The target was a cupin domain-containing protein from Salinimicrobium, possibly a single domain of it. The site was a patch of strands and neighboring loops, with exposed hydrophobic side chains among charged ones, and the binder was an antibody Fv.

Target sequence: MLVKEIISELPTATKILVRKFEQEAGSHVLAIGLNKDVILKEHKSDIPARILVIKGAVTYIAGEKRTRLELFDEHIIPVGEYHAVQPHEDSIFLVIKK

Starting Fv: VH: QVQLQESGPGLVKPSETLSLTCTVSGFSMIPYDLHWVRQAPGKGLEWLGVIRSNTKTYYNTPFTSRLTISVDTSKNQFSLKLSSVTAADTAVYYCARDNFGRIQHWGQGTLVTVSS VL: EIVLTQSPDFQSVTPKEKVTITCRASQSVGHYLHWYQQKPDQSPKLLIKHYDALESGIPSRFSGSGSGTDFTLTINSLEAEDAATYYCQQIEDDLLTFGQGTKLEIK

A model of the two together, with the target as the first chain:
Amino acid sequence: MLVKEIISELPTATKILVRKFEQEAGSHVLAIGLNKDVILKEHKSDIPARILVIKGAVTYIAGEKRTRLELFDEHIIPVGEYHAVQPHEDSIFLVIKK
Amino acid sequence: QVQLQESGPGLVKPSETLSLTCTVSGFSMIPYDLHWVRQAPGKGLEWLGVIRSNTKTYYNTPFTSRLTISVDTSKNQFSLKLSSVTAADTAVYYCARDNFGRIQHWGQGTLVTVSS
Amino acid sequence: EIVLTQSPDFQSVTPKEKVTITCRASQSVGHYLHWYQQKPDQSPKLLIKHYDALESGIPSRFSGSGSGTDFTLTINSLEAEDAATYYCQQIEDDLLTFGQGTKLEIK
């Protein structure tokens, strides 16, 4: 179970944890785990994407904008927008790409 | 607008502690990482250390025994203390904000001279 | 610790010339390599982020390129105001390093 693997590793992780869910139509979903002390460093997506929080809470940071995402909150990742994700606790979110 | 402003004494005697404060405005200190960087006259940029929004600190190796970085979010300030200074610590000191992989915002810098 | 080594340390340049500055990382930094410009008596200014993305307000004569460990800053048709010191920068595991700097002076 991809998410369960992330959960087991999360308390001691020092780097981001990533698992991929491959789908037929070319769309895919990433599960990303962040230990409370690990930041997803600034990067961008070249295709439309969405974050969905499934454990914990994070802040989505794009330039000077900060958007707090609680459990089950969603946020659209615009194409080309540089962003970072900072967890407030051990967290897992899905990145859903078209 | 994002601003960072260094303040503190411009002259410090050898063996004493250099103490600087950076006052920030135009942003919340959470969730940003905040850095101290210095530049000796005629020399390149030297990173001193960082305090993360979770209050963990990381120091450049030569400074681990002398450097303390701390934060006071209620005052929108973070501080540098560098103990046991010598003339080699004479430099312009910058505070700076990290945008999670790079520094985008710098203070104006303050010259600190270590001299008797 | 990742060491960033720039080349050259110093270059005397003529306006309108194409100038290149290199930065080599001791191990891969992916796309997390950034360039700063520092004019005399000023704070550094972010010039290029993520090795090739110009910061807002930076003239198009500046460009960046590279891969993993080897990065280049290019100034096409140098202008007198480009006389400055240029630094590359990275962060790995919360440890920040700068290159030693490249100083450009106008002949």

All structures and outcomes here were computed, not measured. HC and LC mark the binder's heavy and light chains, each numbered sequentially, and residues without either prefix belong to the target.

In the starting model, HC F100 in CDR-H3 lay against target I39, I61 and A84 and shared a backbone hydrogen bond with E42. The light chain met the target around K15, K41, E42, H43 and Y82.

Relative to the start, HC P31->D with HC F100->G was predicted to bind worse. The CDR-H1 proline had rested against I61, R66 and Q86, so both substitutions removed nonpolar contact around I61. The variant could not be placed reliably on the target, and neither substitution could be blamed alone.

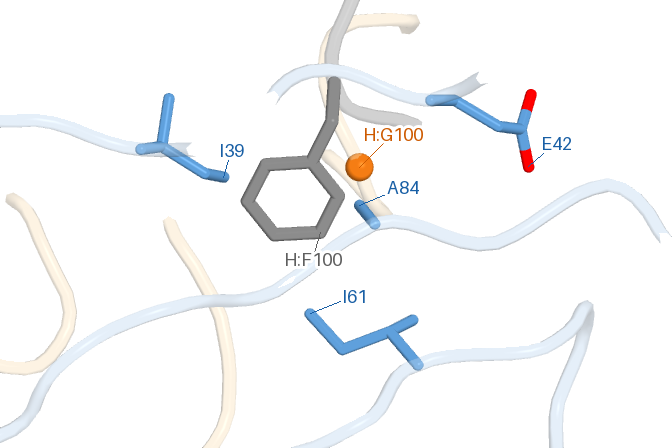
HC F100->G is shown near target I39, E42, I61 and A84, with the old side chain gray, the new one orange and target residues blue. Only one of the repeated predictions is pictured each time, with dashes for its possible hydrogen bonds; only those that persist from model to model count as bonds in the text.

Once HC I30->Y was introduced, the modeled interaction stayed about the same. This CDR-H1 position traded a backbone hydrogen bond to R66 for contact with H88, apparently an even exchange. The start remained the running best.

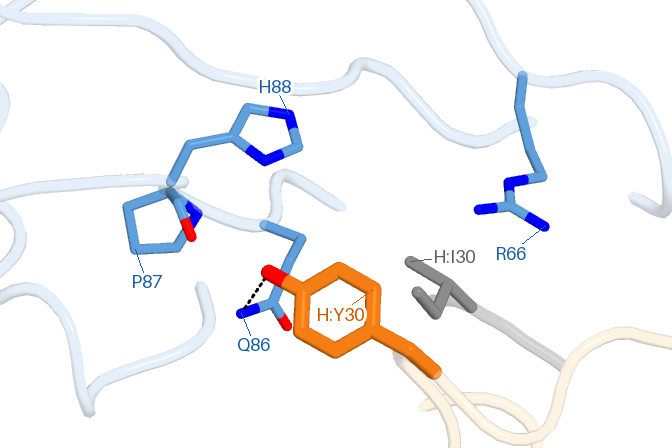
HC I30->Y is shown with target R66, Q86, P87 and H88.

The modeling suggested that HC F100->W loosened binding. No dependable placement emerged to compare with the phenylalanine's contacts. The larger indole may have fitted poorly over I39, I61 and A84, and it was not kept.

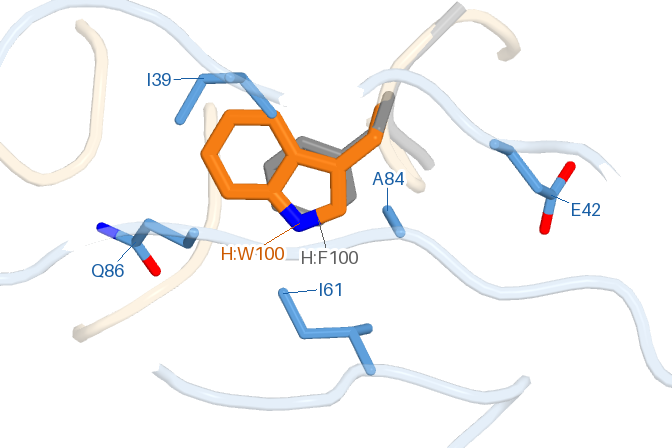
HC F100->W is shown with target I39, E42, I61, A84 and Q86.

For HC I30->S with HC F100->Y, predicted affinity was compromised. The pair shortened a CDR-H1 side chain and added a hydroxyl to the ring on the hydrophobic patch. The resulting pose was too uncertain to explain the loss, and the start stayed in place.

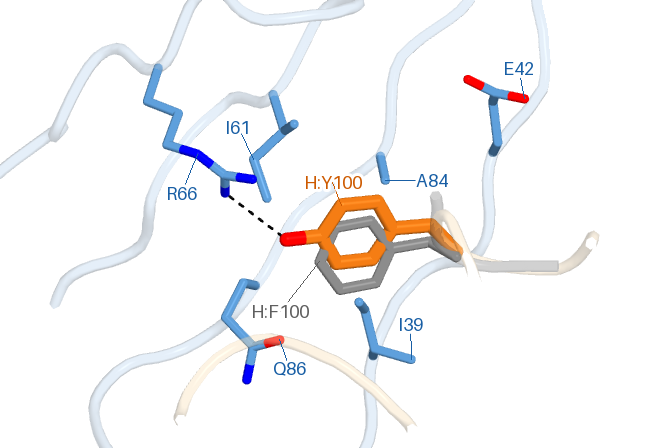
HC F100->Y is shown with target I39, I61, A84 and Q86.

Relative to the running best, HC R102->P was predicted to bind far better. The CDR-H3 arginine had formed a salt bridge with E42, which proline only grazed. Nearby, HC N99 gained hydrogen bonds to R66 and the G63 backbone, and HC F100 reached Q86. Meanwhile HC I30 lost its bond to R66, and HC P31 left I61 and Q86. Proline restricts the backbone, so it may have favored a loop shape worth more than the salt bridge. This variant became the running best.

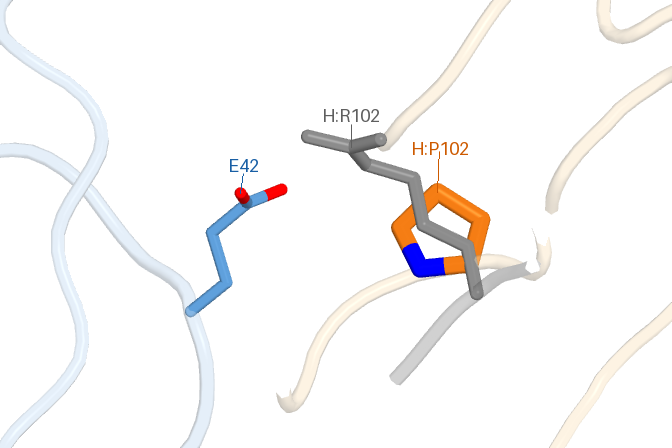
HC R102->P is shown with target E42.

Once HC P31->D and LC I91->D were introduced, the computed interaction strengthened. HC D31 kept the proline's contact with R66 and added a backbone hydrogen bond to it, while HC Y32 also settled against R66. In CDR-L3, LC I91 had only brushed K41, whereas LC D91 and LC E92 now bonded to it through their backbones. Acidic residues plausibly suited these basic neighbors, though neither new aspartate formed a salt bridge. Both were carried forward, their separate shares unknown.

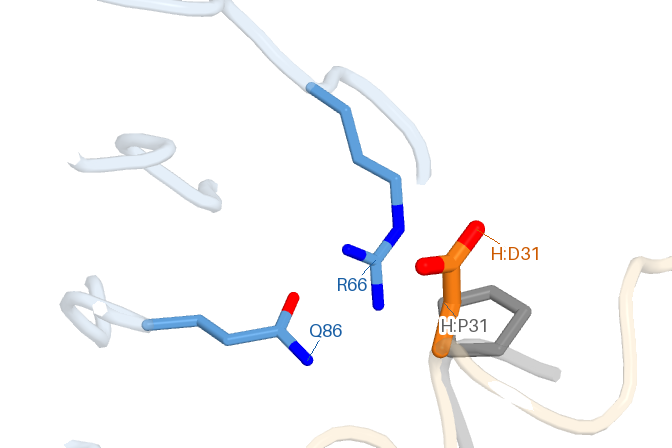
HC P31->D is shown with target R66 and Q86.

The modeled complex suggested that HC F100->Y, HC G101->A and LC G30->S together loosened binding. The tyrosine kept most of the phenylalanine's contacts and hydrogen-bonded to Q86, but lost A84. HC A101 pressed against E42, which glycine had hardly reached, and LC position 30 made no lasting contact either way. Crowding in CDR-H3 was one possible cause, and none of these was kept.

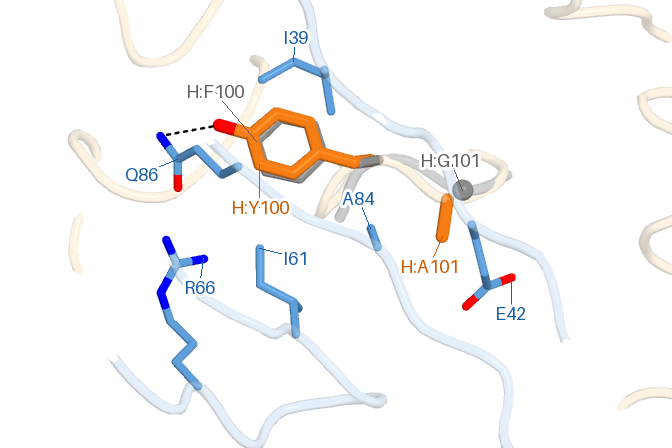
HC F100->Y and HC G101->A are shown with target I39, E42, I61, A84 and Q86.

For HC I30->S, HC S53->G and LC Y51->A, predicted affinity improved. HC S30 made a backbone hydrogen bond to Q86, where isoleucine had made only glancing contact. HC G53 gave up faint contacts with I39 and Q86, and LC position 51 had no stable partner before or after. In CDR-H2, HC R52 now bonded to the D37 backbone and leaned on I39, though close to the like-charged K41. Smaller neighbors may have let it settle there, offsetting losses that included the salt bridge from HC R97 to E64. The set was carried forward together.

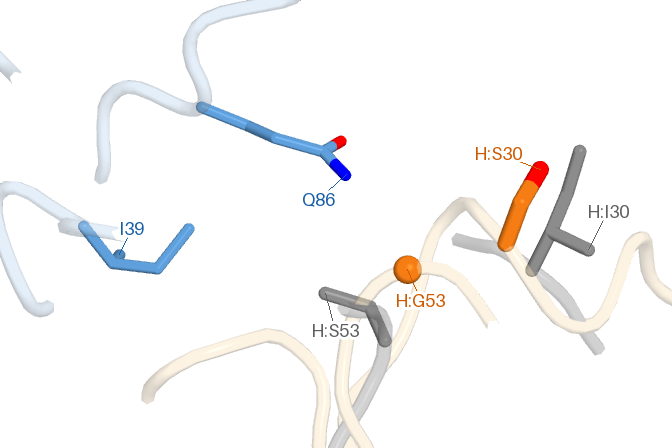
HC I30->S and HC S53->G are shown with target I39 and Q86.

Relative to that running best, HC R52->Q with HC F100->N was predicted to bind far worse. Glutamine held neither of the arginine's contacts with D37 and I39. Asparagine still touched I39 and I61 but lost Q86 and the backbone bond to E42. A polar amide probably suited those isoleucines poorly, although either substitution could have contributed. Both were dropped.

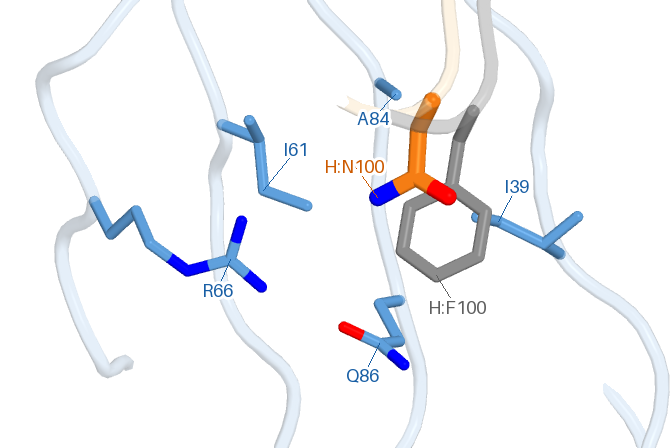
HC F100->N is shown with target I39, I61, A84 and Q86.

Once LC H50->Y was introduced, the predicted interaction weakened. The CDR-L2 histidine had hydrogen-bonded to E42 and nestled against E42 and Y82. Tyrosine did the same and added a bond to the E42 backbone, so the contacts did not explain the result. Histidine stayed.

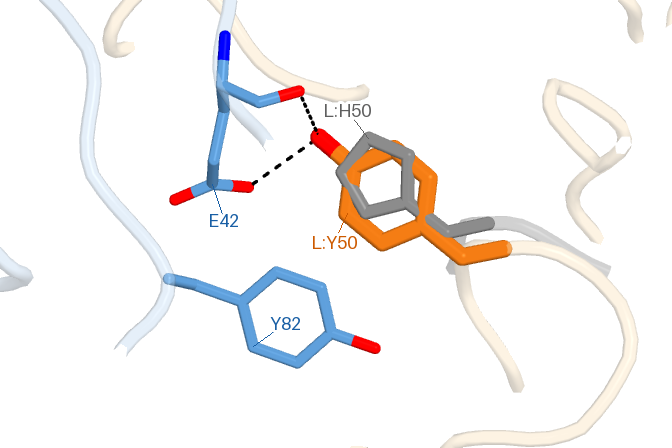
LC H50->Y is shown with target E42 and Y82.

The modeled complex suggested that HC F100->I greatly loosened binding. Isoleucine retained I39, I61 and the E42 backbone bond, but touched A84 instead of Q86, and HC S30 lost its bond to Q86. Hydrophobicity alone was evidently insufficient, and branching near the backbone may have strained the loop. The running best stood.

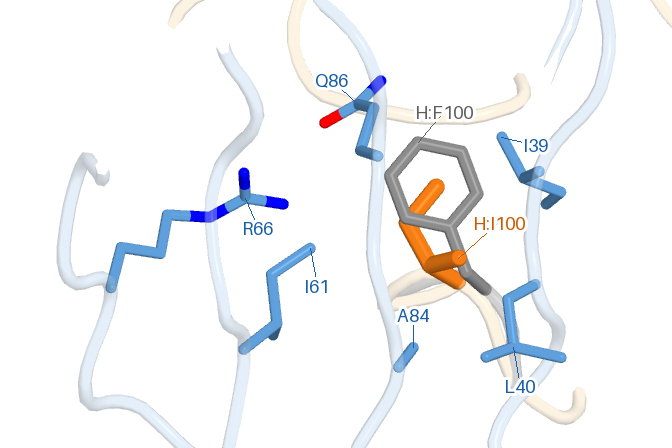
HC F100->I is shown with target I39, I61, A84 and Q86.

For HC F100->G alone, predicted affinity was essentially unaltered. The ring's contacts with I39, I61 and Q86 vanished, while the E42 backbone bond survived and HC D31 took over the Q86 bond from HC S30. Glycine's flexibility may have compensated, which would make an ill-fitting side chain costlier here than none. Phenylalanine was retained.

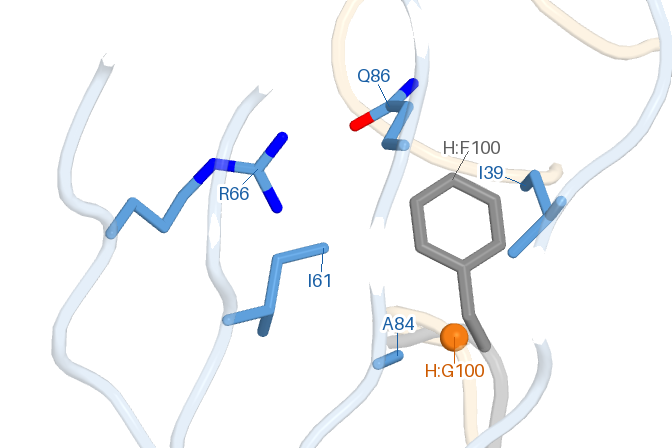
HC F100->G is shown with target I39, I61, R66, A84 and Q86.

Relative to the running best, the variant with HC S30->Y, HC R52->M and LC D93->G was expected to bind worse. HC Y30 and LC G93 preserved the backbone bonds to Q86 and K41, respectively. Methionine, however, only skimmed D37 and I39, without arginine's hydrogen bond, and LC D94 lost its salt bridge to K41. Either loss could have mattered, and the variant was set aside.

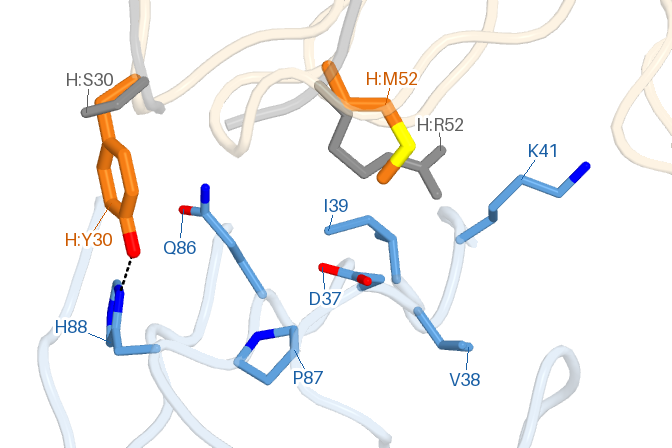
HC R52->M and HC S30->Y are shown with target D37, I39, K41, Q86 and H88.

Once HC R52->Q was introduced alone, the modeled interaction weakened. The shorter glutamine scarcely reached D37 and left I39, while HC K56 lost D37 and both LC D93 and LC D94 lost their bonds to K41. Arginine's reach and hydrogen bonding seemed to outweigh any repulsion from K41, and it stayed.

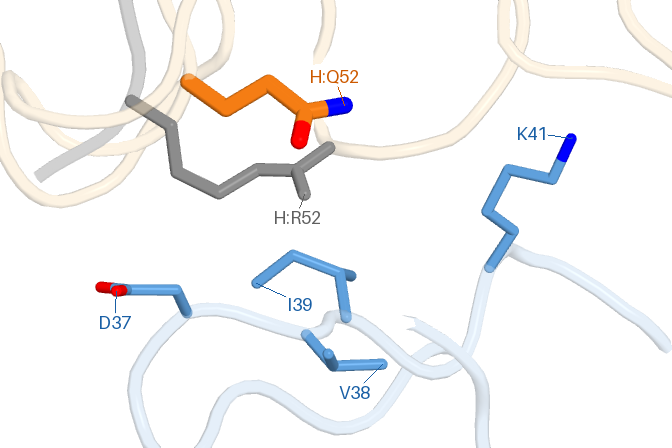
HC R52->Q is shown with target D37, V38, I39 and K41.

The modeled complex suggested that HC F100->T loosened binding sharply. Like isoleucine, threonine kept I39, I61 and the E42 bond while exchanging Q86 for A84. That small change hardly explained so large a drop, but both residues are beta-branched, pointing again to shape. It was not kept.

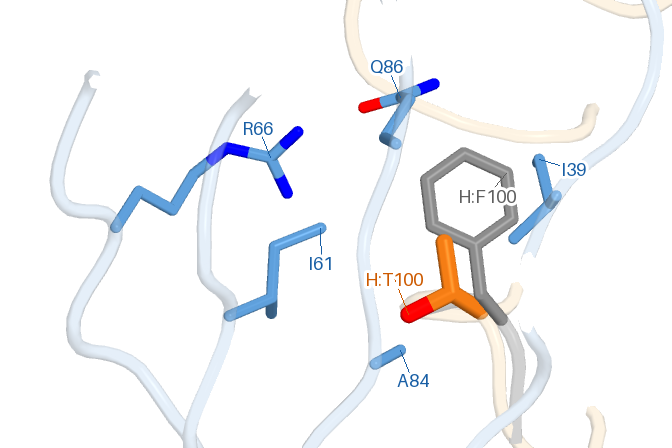
HC F100->T is shown with target I39, I61, A84 and Q86.

For LC D91->E with LC D93->S, predicted affinity was about unchanged. Both positions bonded to K41 through their backbones before and after, which probably explained the tolerance. The aspartates remained.

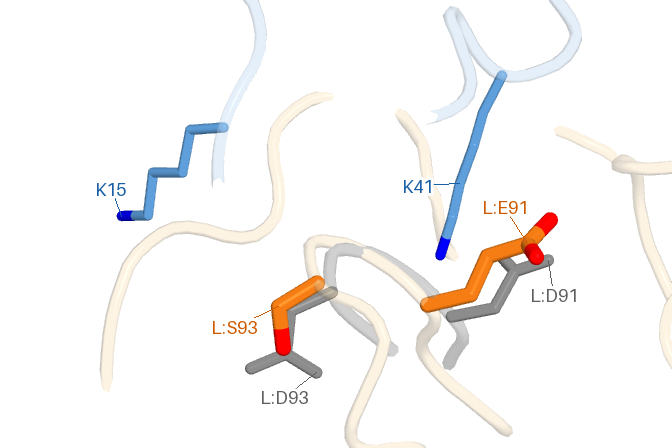
LC D91->E and LC D93->S are shown with target K15 and K41.

The best design overall carried HC I30->S, HC P31->D, HC S53->G, HC R102->P, LC Y51->A and LC I91->D, and was predicted to bind far better than the start, with a confidently modeled interface.

Final Fv: VH: QVQLQESGPGLVKPSETLSLTCTVSGFSMSDYDLHWVRQAPGKGLEWLGVIRGNTKTYYNTPFTSRLTISVDTSKNQFSLKLSSVTAADTAVYYCARDNFGPIQHWGQGTLVTVSS VL: EIVLTQSPDFQSVTPKEKVTITCRASQSVGHYLHWYQQKPDQSPKLLIKHADALESGIPSRFSGSGSGTDFTLTINSLEAEDAATYYCQQDEDDLLTFGQGTKLEIK

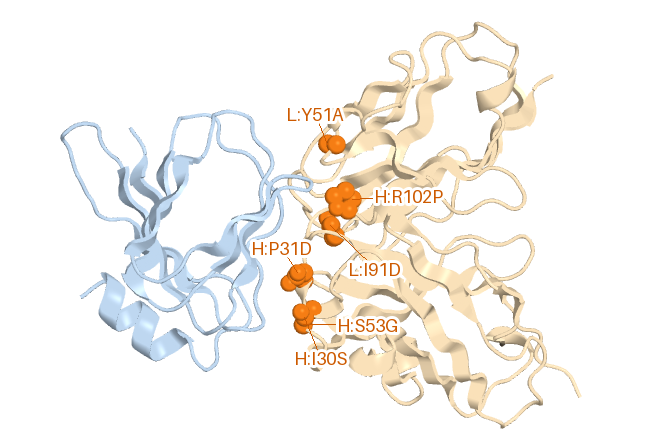
The final complex is shown with the target pale blue, the binder pale orange and side chains that differ from the start as orange spheres.

Against this target, the predictions most clearly favored proline at HC 102, with HC N99 bonding to G63 and R66. At HC 100 they favored phenylalanine over I39 and I61, with a backbone bond to E42. Glycine matched it in the final background, though it had fared worse in the start alongside HC P31->D. Tryptophan, isoleucine and threonine were the ones to avoid there, while tyrosine and asparagine were tried only in combinations, all unfavorable.

Around that center, the predictions preferred arginine to glutamine at HC 52 for reaching D37 and I39, and histidine to tyrosine at LC 50 against E42 and Y82. They also favored, as groups, small residues at HC 30, HC 53 and LC 51, and acidic ones at HC 31 and LC 91, facing R66 and K41. CDR-L3 held K41 through backbone bonds and the LC D94 salt bridge, leaving some freedom at LC 91 and LC 93. An added hydrogen bond alone was no assurance of better predicted binding.